Q: The target is a two-component system response regulator from Gammaproteobacteria: MIGHAKRLMLIDDDEVLCDTLCNAFTRRGFEVKTACDQVSAEKVIESFCPELAVVDLRLGQSSGLHIIKLLKQKDENTKIVMLTGFANIATAVEAVKLGAMQYITKPANVDEILSAFDKIAPDVDTVPPEQPLSVKRLEWEHMHQVLQLCDGNISQAARLLNMHRRTLQRKLAKKPVRS

The starting antibody Fv, numbered sequentially along each chain, is: VH: QVQLVQSGAEVKKPGASVKVSCKASGYTIADSHTSWVRQAPGQGLEWMGVILTGGLTMYAQKLQGRVTMTTDTSTSTAYMELRSLRSDDTAVYYCARLENLAMDVWGQGTTVTVSS VL: DIQMTQSPSSLSASVGDRVTITCRASEDVYNYLSWYQQKPGKAPKLLIYAASTLHTGVPSRFSGSGSGTDFTLTISSLQPEDFATYYCQQAYQTVTFGQGTKLEIK

In silico complex, binder last:
């Protein structure tokens, strides 16, 4: 601990998870800040300048993919790990493309997350969750991610998704159950 | 010139393991995603899993718990290990580079025969 | 898993014919759909990705269309070298392939 504690940011709308991980990371000597949505995350990124970030793919009505972009724009050296309830190959590939170094499925403990930051992957795979998100929930999350990439422009997002604007609006309005 | 060259054919007994190698040339394996696909005799293509840049793996549900995919950056080689082999694991095993969510470069295939 | 159903499972056609192969997803896969050609004893070759984008070096007689759940591969003028099995593949969630369509040249 020569110098200062490493700055770690947790971006997740699950407050219980954030509190649990925050306490665990603080016990490990990290300086920790949390954010539960995109707006609060943007403010924290600017002032806190995190060195490490754990980003949930899903942030209420927002996408963690946008947060990855902001973190890398602020500091290209920020190490980013995605944490998600269900693996989706299209989203995982996009997260890596945007600059995330790892994609971990929930539940994850502090040691698994720290290992992901060091790029030391075990030879044994991460086990997928026992209750994956419904396909409708994954669809909803993907549509929100594309909408965020389009800065909220529904017509542009609909063109990228190859669907009618009205169809996208209807599907975005119906938040599916988590599982 | 981009290509993937796989290890040679293997014959295994039920219960054994097989580890197929896939050497990339013309690009760095660690900077790309590598997918594995198998094809039983006379059957269609079956996706097994992928290892993404950074080492994240995703496996087909049917194979979860029996398969491990890794890369060795120093040799530009991807590996797929399938454990607890059964006769219905007899297939040609392919590695492929995943780009734009499609498999644009394929290895030549490795025949694995599982027989008692 | 998202199931991919191809039709027909096989067909015969003559050189010069227009051939259409369809692929249906059990759930919306948007445009995350690819088409492959496989000749006997060979690895598959990518033809089309993102539903309609022709892969580099693929002849322009191949085209793809569709989005969501219904996709079509079209060969506008069949050539003798087009004898092969064709597979669709989605990569929205996991990766799954269709069962394949065997194209035989008369």
């Amino acid at each position: 601990m020569i110098g200062h504690a490493k700055r770690l940011m947790l971006i997740d709308d699950d407050e219980v998870l954030c509190d649990t991980l925050c306490n665990a990371f603080t016990r490990r000597g990290f300086e920790v800040k949390t954010a539960c949505d995109q707006v609060s995350a943007e403010k924290v990124i600017e002032s806190f300048c995190p060195e490490l970030a754990v980003v949930d793919l899903r942030l209420g009505q927002s996408s963690g993919l946008h947060i990855i972009k902001l973190l890398k724009q602020k500091d290209e050296n920020t190490k980013i790990v995605m944490l998600t309830g269900f693996a989706n190959i299209a989203t995982a590939v996009e997260a890596v493309k945007l600059g995330a170094m790892q994609y971990i499925t929930k539940p994850a403990n502090v040691d698994e997350i720290l290992s992901a930051f060091d790029k030391i992957a075990p030879d044994v795979d991460t086990v997928p969750p026992e209750q994956p998100l419904s396909v409708k929930r994954l669809e909803w999350e993907h549509m929100h991610q594309v909408l965020q990439l389009c800065d909220g422009n529904i017509s542009q997002a609909a063109r990228l998704l190859n669907m009618h604007r009205r169809t996208l609006q209807r599907k975005l309005a119906k938040k599916p159950v988590r599982s | 010139q981009v290509q993937l060259v796989q290890s040679g054919a293997e014959v295994k007994k039920p219960g054994a393991s097989v580890k197929v190698s896939c050497k990339a040339s013309g690009y760095t394996i660690a900077d790309s995603h590598t997918s594995w696909v198998r094809q039983a005799p006379g059957q269609g293509l079956e996706w097994m899993g992928v290892i993404l840049t950074g080492g994240l793996t995703m496996y087909a549900q049917k194979l979860q718990g029996r398969v491990t995919m890794t890369t060795d950056t120093s040799t530009s080689t991807a590996y797929m290990e399938l454990r607890s082999l059964r006769s219905d694991d007899t297939a040609v095993y392919y590695c492929a580079r995943l780009e734009n969510l499609a498999m644009d470069v394929w290895g030549q295939g490795t025949t694995v025969t599982v027989s008692s | 898993d998202i199931q991919m159903t191809q039709s027909p499972s096989s067909l015969s056609a003559s050189v010069g014919d227009r051939v259409t192969i369809t692929c249906r997803a059990s759930e919306d896969v948007y445009n995350y759909l690819s088409w492959y050609q496989q000749k006997p004893g060979k690895a598959p070759k990518l033809l089309i990705y993102a539903a309609s984008t022709l892969h580099t070096g693929v002849p322009s007689r191949f085209s793809g269309s569709g989005s969501g759940t219904d996709f079509t591969l079209t060969i506008s003028s069949l050539q003798p070298e087009d004898f092969a099995t064709y597979y669709c593949q989605q990569a929205y969630q996991t990766v799954t392939f269709g069962q394949g369509t065997k194209l035989e040249i008369k």

A: All structures and binding effects discussed here are computed predictions, not measurements.

Q: What happens with heavy-chain Val50Gly and Tyr59Phe plus light-chain Tyr32Phe?

A: The variant ranks worse, so the start remains the incumbent. The original residues touch target Ile89, Asp125 and Ala90, respectively. Glycine may leave a gap beside Ile89, but the variant has no reliable pose to confirm that.

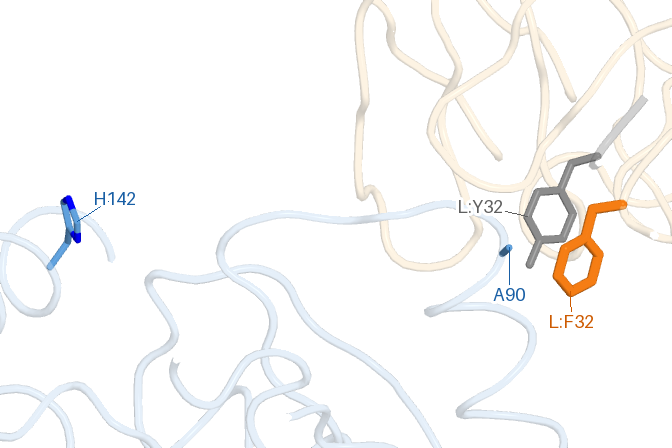
Light-chain Tyr32Phe with target Ala90 and His142, showing the old side chain in gray, the new in orange and target residues in blue. Dashes in these pictures mark polar contacts in a single prediction; the text goes by what most predictions agree on, which may be fewer bonds.

Q: What about heavy-chain His33Phe and Leu56Tyr with light-chain Thr94Asp?

A: Predicted affinity increases, making this the incumbent. In a shifted pose, heavy-chain Phe33 reaches target Val96 as well as Val93, plausibly suiting this nonpolar helix face better than histidine. Heavy-chain Tyr56 keeps leucine's contact with target Tyr103 but not Gln102. Light-chain position 94 still only grazes target Ile89.

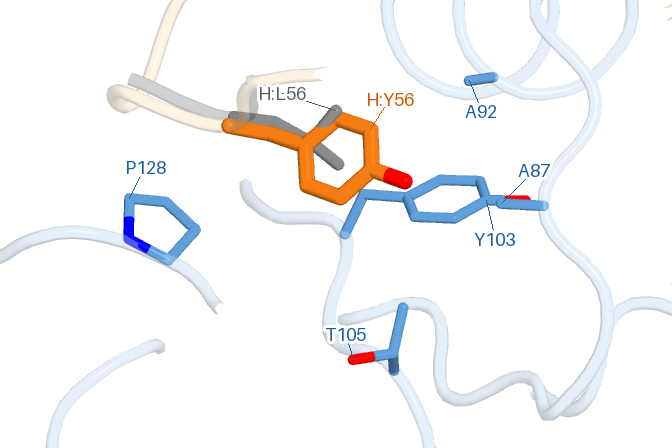
Heavy-chain Leu56Tyr with target Ala87, Ala92 and Tyr103, the old binder overlaid on the new pose.

Q: And heavy-chain Phe33Trp, Gly55Ser and Tyr56Arg?

A: This variant is predicted to bind more weakly. It replaces the rings lying against target Val93, Val96 and Tyr103, while heavy-chain Gly55 has no stable contact to lose. Extra bulk or charge may fit poorly, but the new pose is too uncertain to tell.

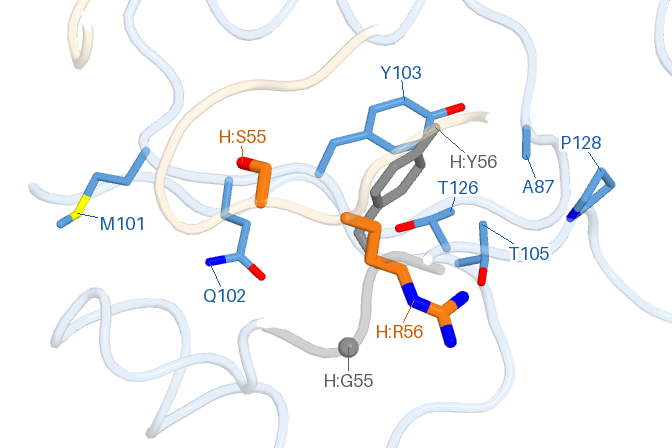
Heavy-chain Tyr56Arg and Gly55Ser with target Gln102 and Tyr103.

Q: How do heavy-chain Gly55Tyr and Met58Pro fare with light-chain Tyr30Ser?

A: The modelled interaction gets stronger, and all three carry forward. The pose shifts, and heavy-chain Tyr55 lies against target Gln102, Ile104, Glu112, Ser115, Ala116 and Pro122, hydrogen-bonding to the backbone of Ala116 and Ile120. Filling this space probably helps, though no edit is isolated.

Heavy-chain Pro58 retains only target Ile89 of methionine's partners, heavy-chain Trp47 joins it there, and heavy-chain Thr53 gains a hydrogen bond to target Gln102. Light-chain position 30 has no lasting contact either way.

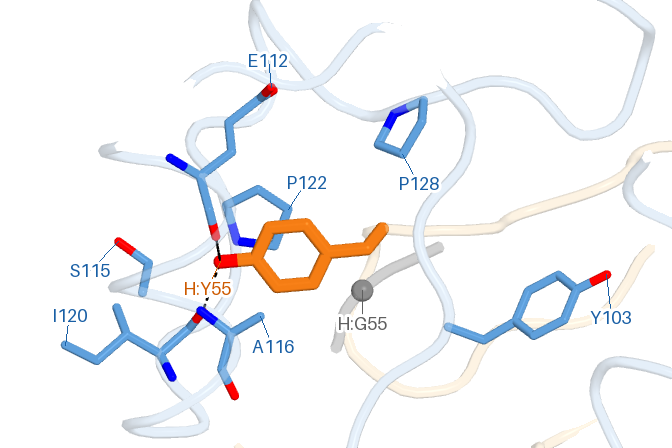
Heavy-chain Gly55Tyr with target Ser115, Ala116 and Ile120, the old binder overlaid on the new pose.

Q: What follows from heavy-chain Gly54Asp and Tyr55Arg with light-chain Gln93Lys?

A: The predicted effect is positive, giving a new incumbent. As the pose moves again, heavy-chain Asp54 and the backbone of Arg55 hydrogen-bond to target Gln102. The arginine packs less widely than tyrosine but also bonds to target Ser115, so polar pairing may outweigh lost packing. Light-chain Lys93 preserves glutamine's contacts with target Asn88 and Ile89.

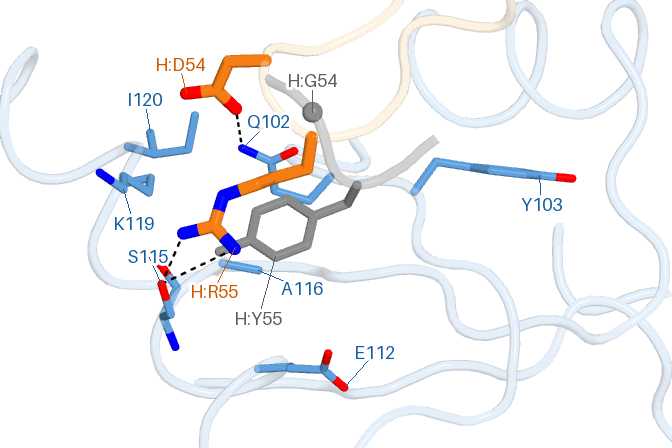
Heavy-chain Tyr55Arg and Gly54Asp with target Gln102, Glu112 and Ser115.

Q: What do heavy-chain Leu52Val and light-chain Tyr92Asn do?

A: The variant is predicted to bind more tightly and becomes the incumbent. Heavy-chain Val52 touches target Ala92 in addition to Val93. Light-chain Asn92 keeps the backbone hydrogen bonds to target Ile89 and Ala90 and adds a bond to Asn88, a natural partner for another amide. Either edit could be responsible.

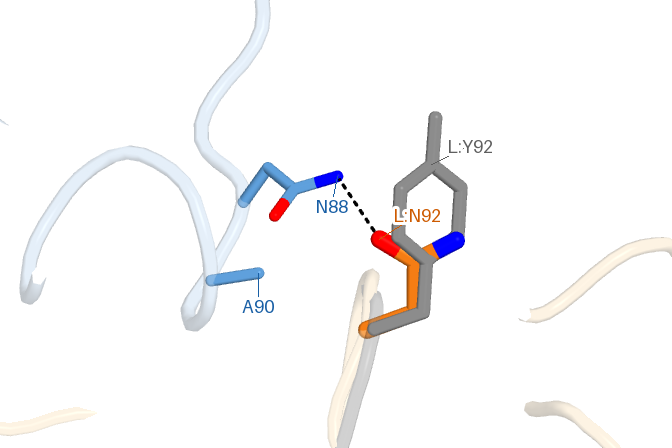
Light-chain Tyr92Asn with target Asn88 and Ala90, the old binder overlaid on the new pose.

Q: How about heavy-chain Val52Gly and Arg55Ile with light-chain Lys93Glu?

A: Predicted affinity decreases sharply. Heavy-chain Gly52 gives up target Ala92 and Val93, Ile55 loses the bonds to target Ser115, and heavy-chain Asp54 releases target Gln102. Light-chain Glu93 gains contact with target Phe86, apparently too little to compensate.

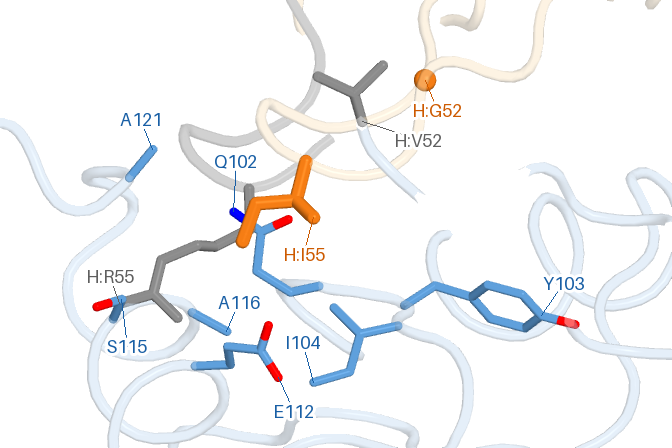
Heavy-chain Arg55Ile and Val52Gly with target Gln102, Ile104 and Ser115.

Q: And heavy-chain Arg55Gly and Leu101Glu with light-chain Ala91Val?

A: The modelled interaction gets weaker. Heavy-chain Gly55 makes only a backbone bond to target Gln102. Heavy-chain Glu101 trades packing against target Ala90 and Val93 for a probably repulsive position near target Glu94. Light-chain Val91 does gain packing against target Ile89.

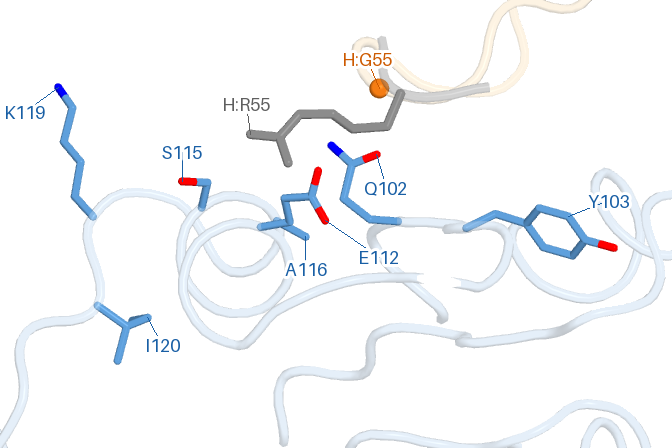
Heavy-chain Arg55Gly with target Gln102, Ser115 and Ala116.

Q: What comes of heavy-chain Thr53Ser and light-chain Tyr32Val?

A: The variant ranks far worse. Serine keeps the hydrogen bond to target Gln102 but, lacking threonine's methyl group, loses the packing. Light-chain Val32 falls short of target Ala90, and light-chain Asn92 loses its bond to target Asn88. These small contacts may matter considerably.

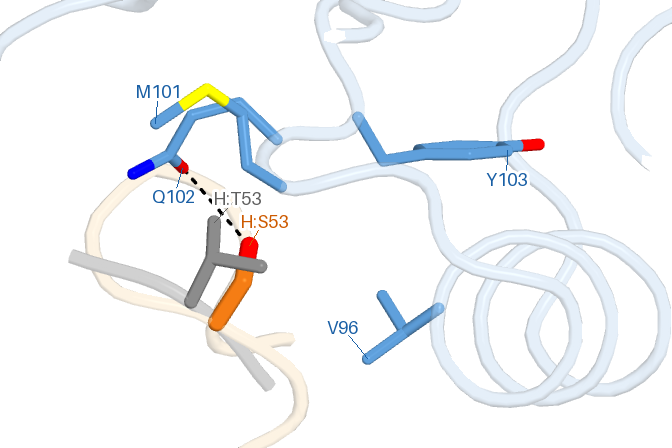
Heavy-chain Thr53Ser with target Val96 and Gln102.

Q: What about heavy-chain Thr57Phe and Tyr59His with light-chain Asn92Ile?

A: The predicted effect is negative. Neither heavy-chain position engages the target steadily, before or after. Light-chain Ile92 retains the backbone bonds, but its side chain cannot hydrogen-bond to target Asn88, the likeliest cost.

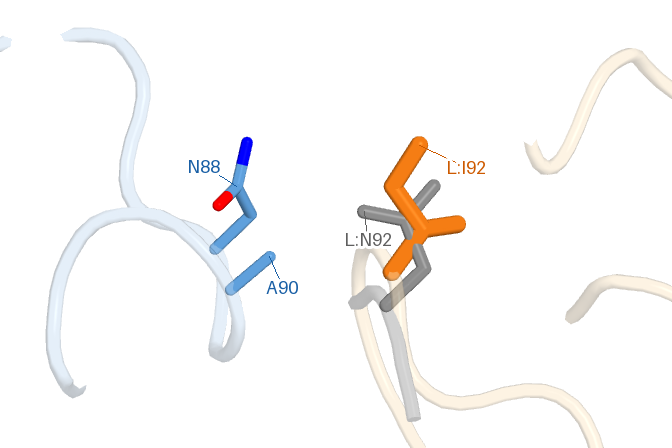
Light-chain Asn92Ile with target Asn88 and Ala90.

Q: How does heavy-chain Thr53Val do with light-chain Lys93Tyr and Asp94Tyr?

A: Binding is predicted to be much weaker. Valine resembles threonine in shape and touches target Val96 and Gln102, but has no hydroxyl to bond with the latter. That loss may outweigh light-chain Tyr93's new packing against target Phe86 and Asn88. Light-chain Tyr94 only brushes target Ile89.

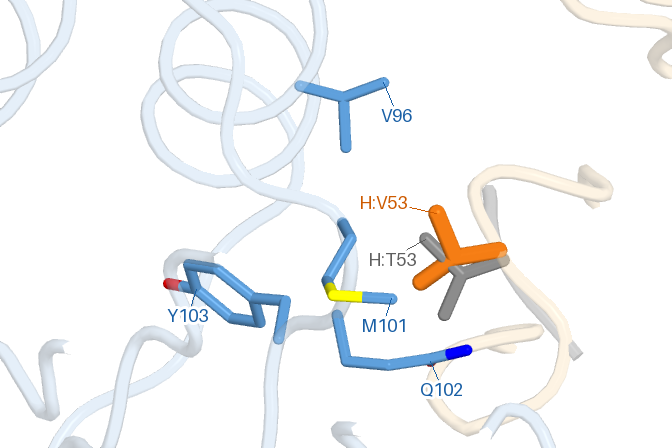
Heavy-chain Thr53Val with target Val96 and Gln102.

Q: And heavy-chain Arg55Thr and Tyr56Trp with light-chain Asp94Gly?

A: The modelled interaction gets far weaker. Heavy-chain Thr55 bonds to target Gln102 and the Tyr103 backbone but loses Ser115 and Ala116, perhaps for lack of reach. Heavy-chain Trp56 exchanges target Ala87 for Ile89, while light-chain position 94 stays peripheral.

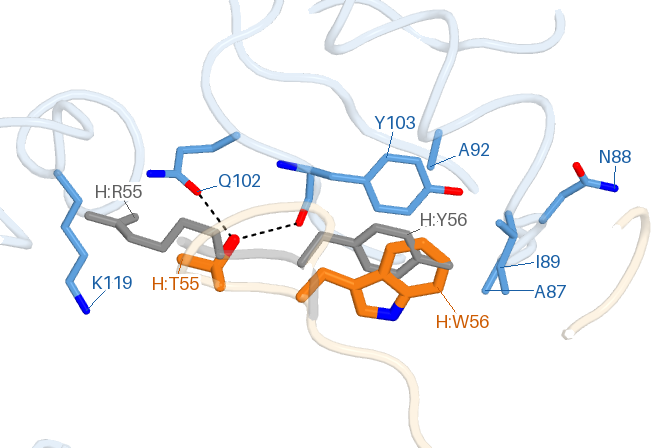
Heavy-chain Arg55Thr and Tyr56Trp with target Ile89, Gln102 and Tyr103.

Q: What happens with heavy-chain Thr57Ala plus light-chain Lys93Asn and Asp94Ser?

A: Predicted affinity decreases. The edited residues' contacts do not explain it, since light-chain Asn93 even gains a backbone bond to target Ile89. The cost may be indirect, as neighboring Asn92 loses its bond to target Asn88.

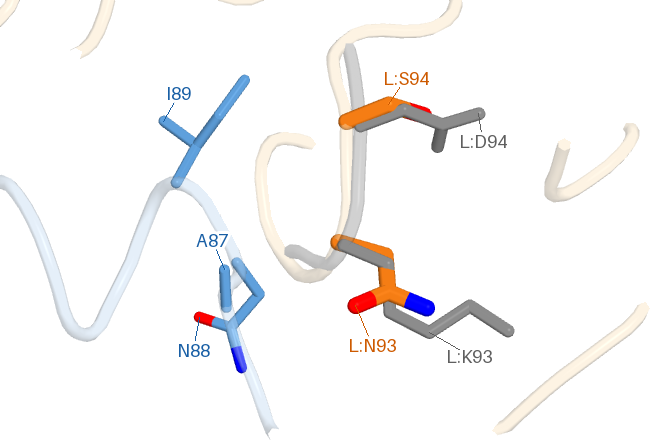
Light-chain Lys93Asn and Asp94Ser with target Asn88 and Ile89, the old binder overlaid on the new pose.

Q: What do heavy-chain Val52Ile, Asp54Phe and Tyr56Leu do?

A: The predicted effect is strongly negative. Isoleucine keeps valine's contacts, but phenylalanine replaces the hydrogen bond to target Gln102 with packing, and leucine holds target Tyr103 without Ala87 or Ala92. Bonds to target Asn88 and the Ser115 backbone also disappear, suggesting a wider disturbance.

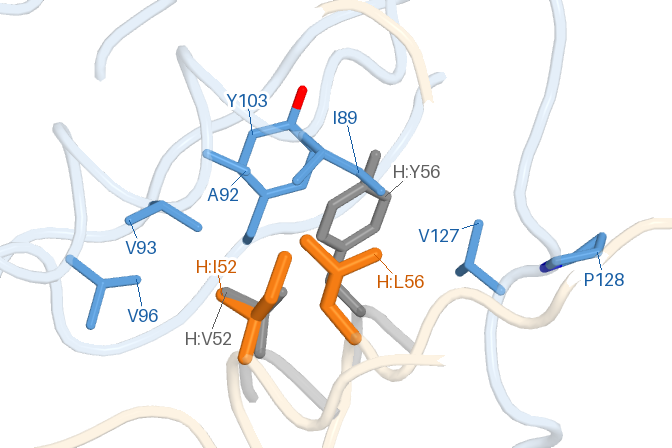
Heavy-chain Tyr56Leu and Val52Ile with target Ala92, Val93 and Tyr103.

Q: How about heavy-chain Phe33Leu and Arg55Phe?

A: The variant ranks worse. Heavy-chain Leu33 keeps target Val93 but loses Val96 and Lys97. Heavy-chain Phe55 packs broadly yet lacks arginine's bonds to target Ser115. Either loss could contribute.

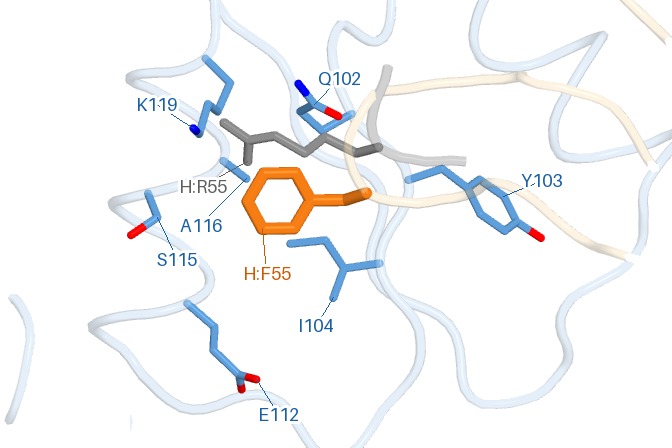
Heavy-chain Arg55Phe with target Gln102, Ser115 and Lys119.

Q: Which design is best overall?

A: The incumbent, which ranks far better than the start and has a confidently predicted interface. It carries heavy-chain His33Phe, Leu52Val, Gly54Asp, Gly55Arg, Leu56Tyr and Met58Pro, with light-chain Tyr30Ser, Tyr92Asn, Gln93Lys and Thr94Asp.

Its sequence is: VH: QVQLVQSGAEVKKPGASVKVSCKASGYTIADSFTSWVRQAPGQGLEWMGVIVTDRYTPYAQKLQGRVTMTTDTSTSTAYMELRSLRSDDTAVYYCARLENLAMDVWGQGTTVTVSS VL: DIQMTQSPSSLSASVGDRVTITCRASEDVSNYLSWYQQKPGKAPKLLIYAASTLHTGVPSRFSGSGSGTDFTLTISSLQPEDFATYYCQQANKDVTFGQGTKLEIK

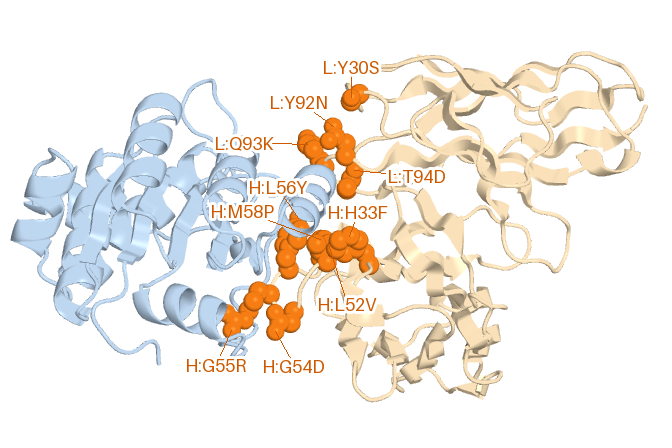
The final complex, with the target pale blue, the binder pale orange and side chains that differ from the start as orange spheres.

Q: What does this target want from a binder?

A: Because the edits come in groups, each preference is an inference. The predictions favor nonpolar cover for the target helix from Ile89 to Val96 and for nearby Tyr103. That means aromatic rings at heavy-chain Phe33 and Tyr56 and light-chain Tyr32, with aliphatic side chains at heavy-chain Val50, Val52 and Leu101.

Around that patch they favor hydrogen bonds: heavy-chain Thr53 and Asp54 to target Gln102, the long heavy-chain Arg55 to target Ser115, and light-chain Asn92 to target Asn88. They disfavor cutting packed side chains down to glycine, placing a negative charge near target Glu94, and trading those hydrogen bonds for hydrophobic contact.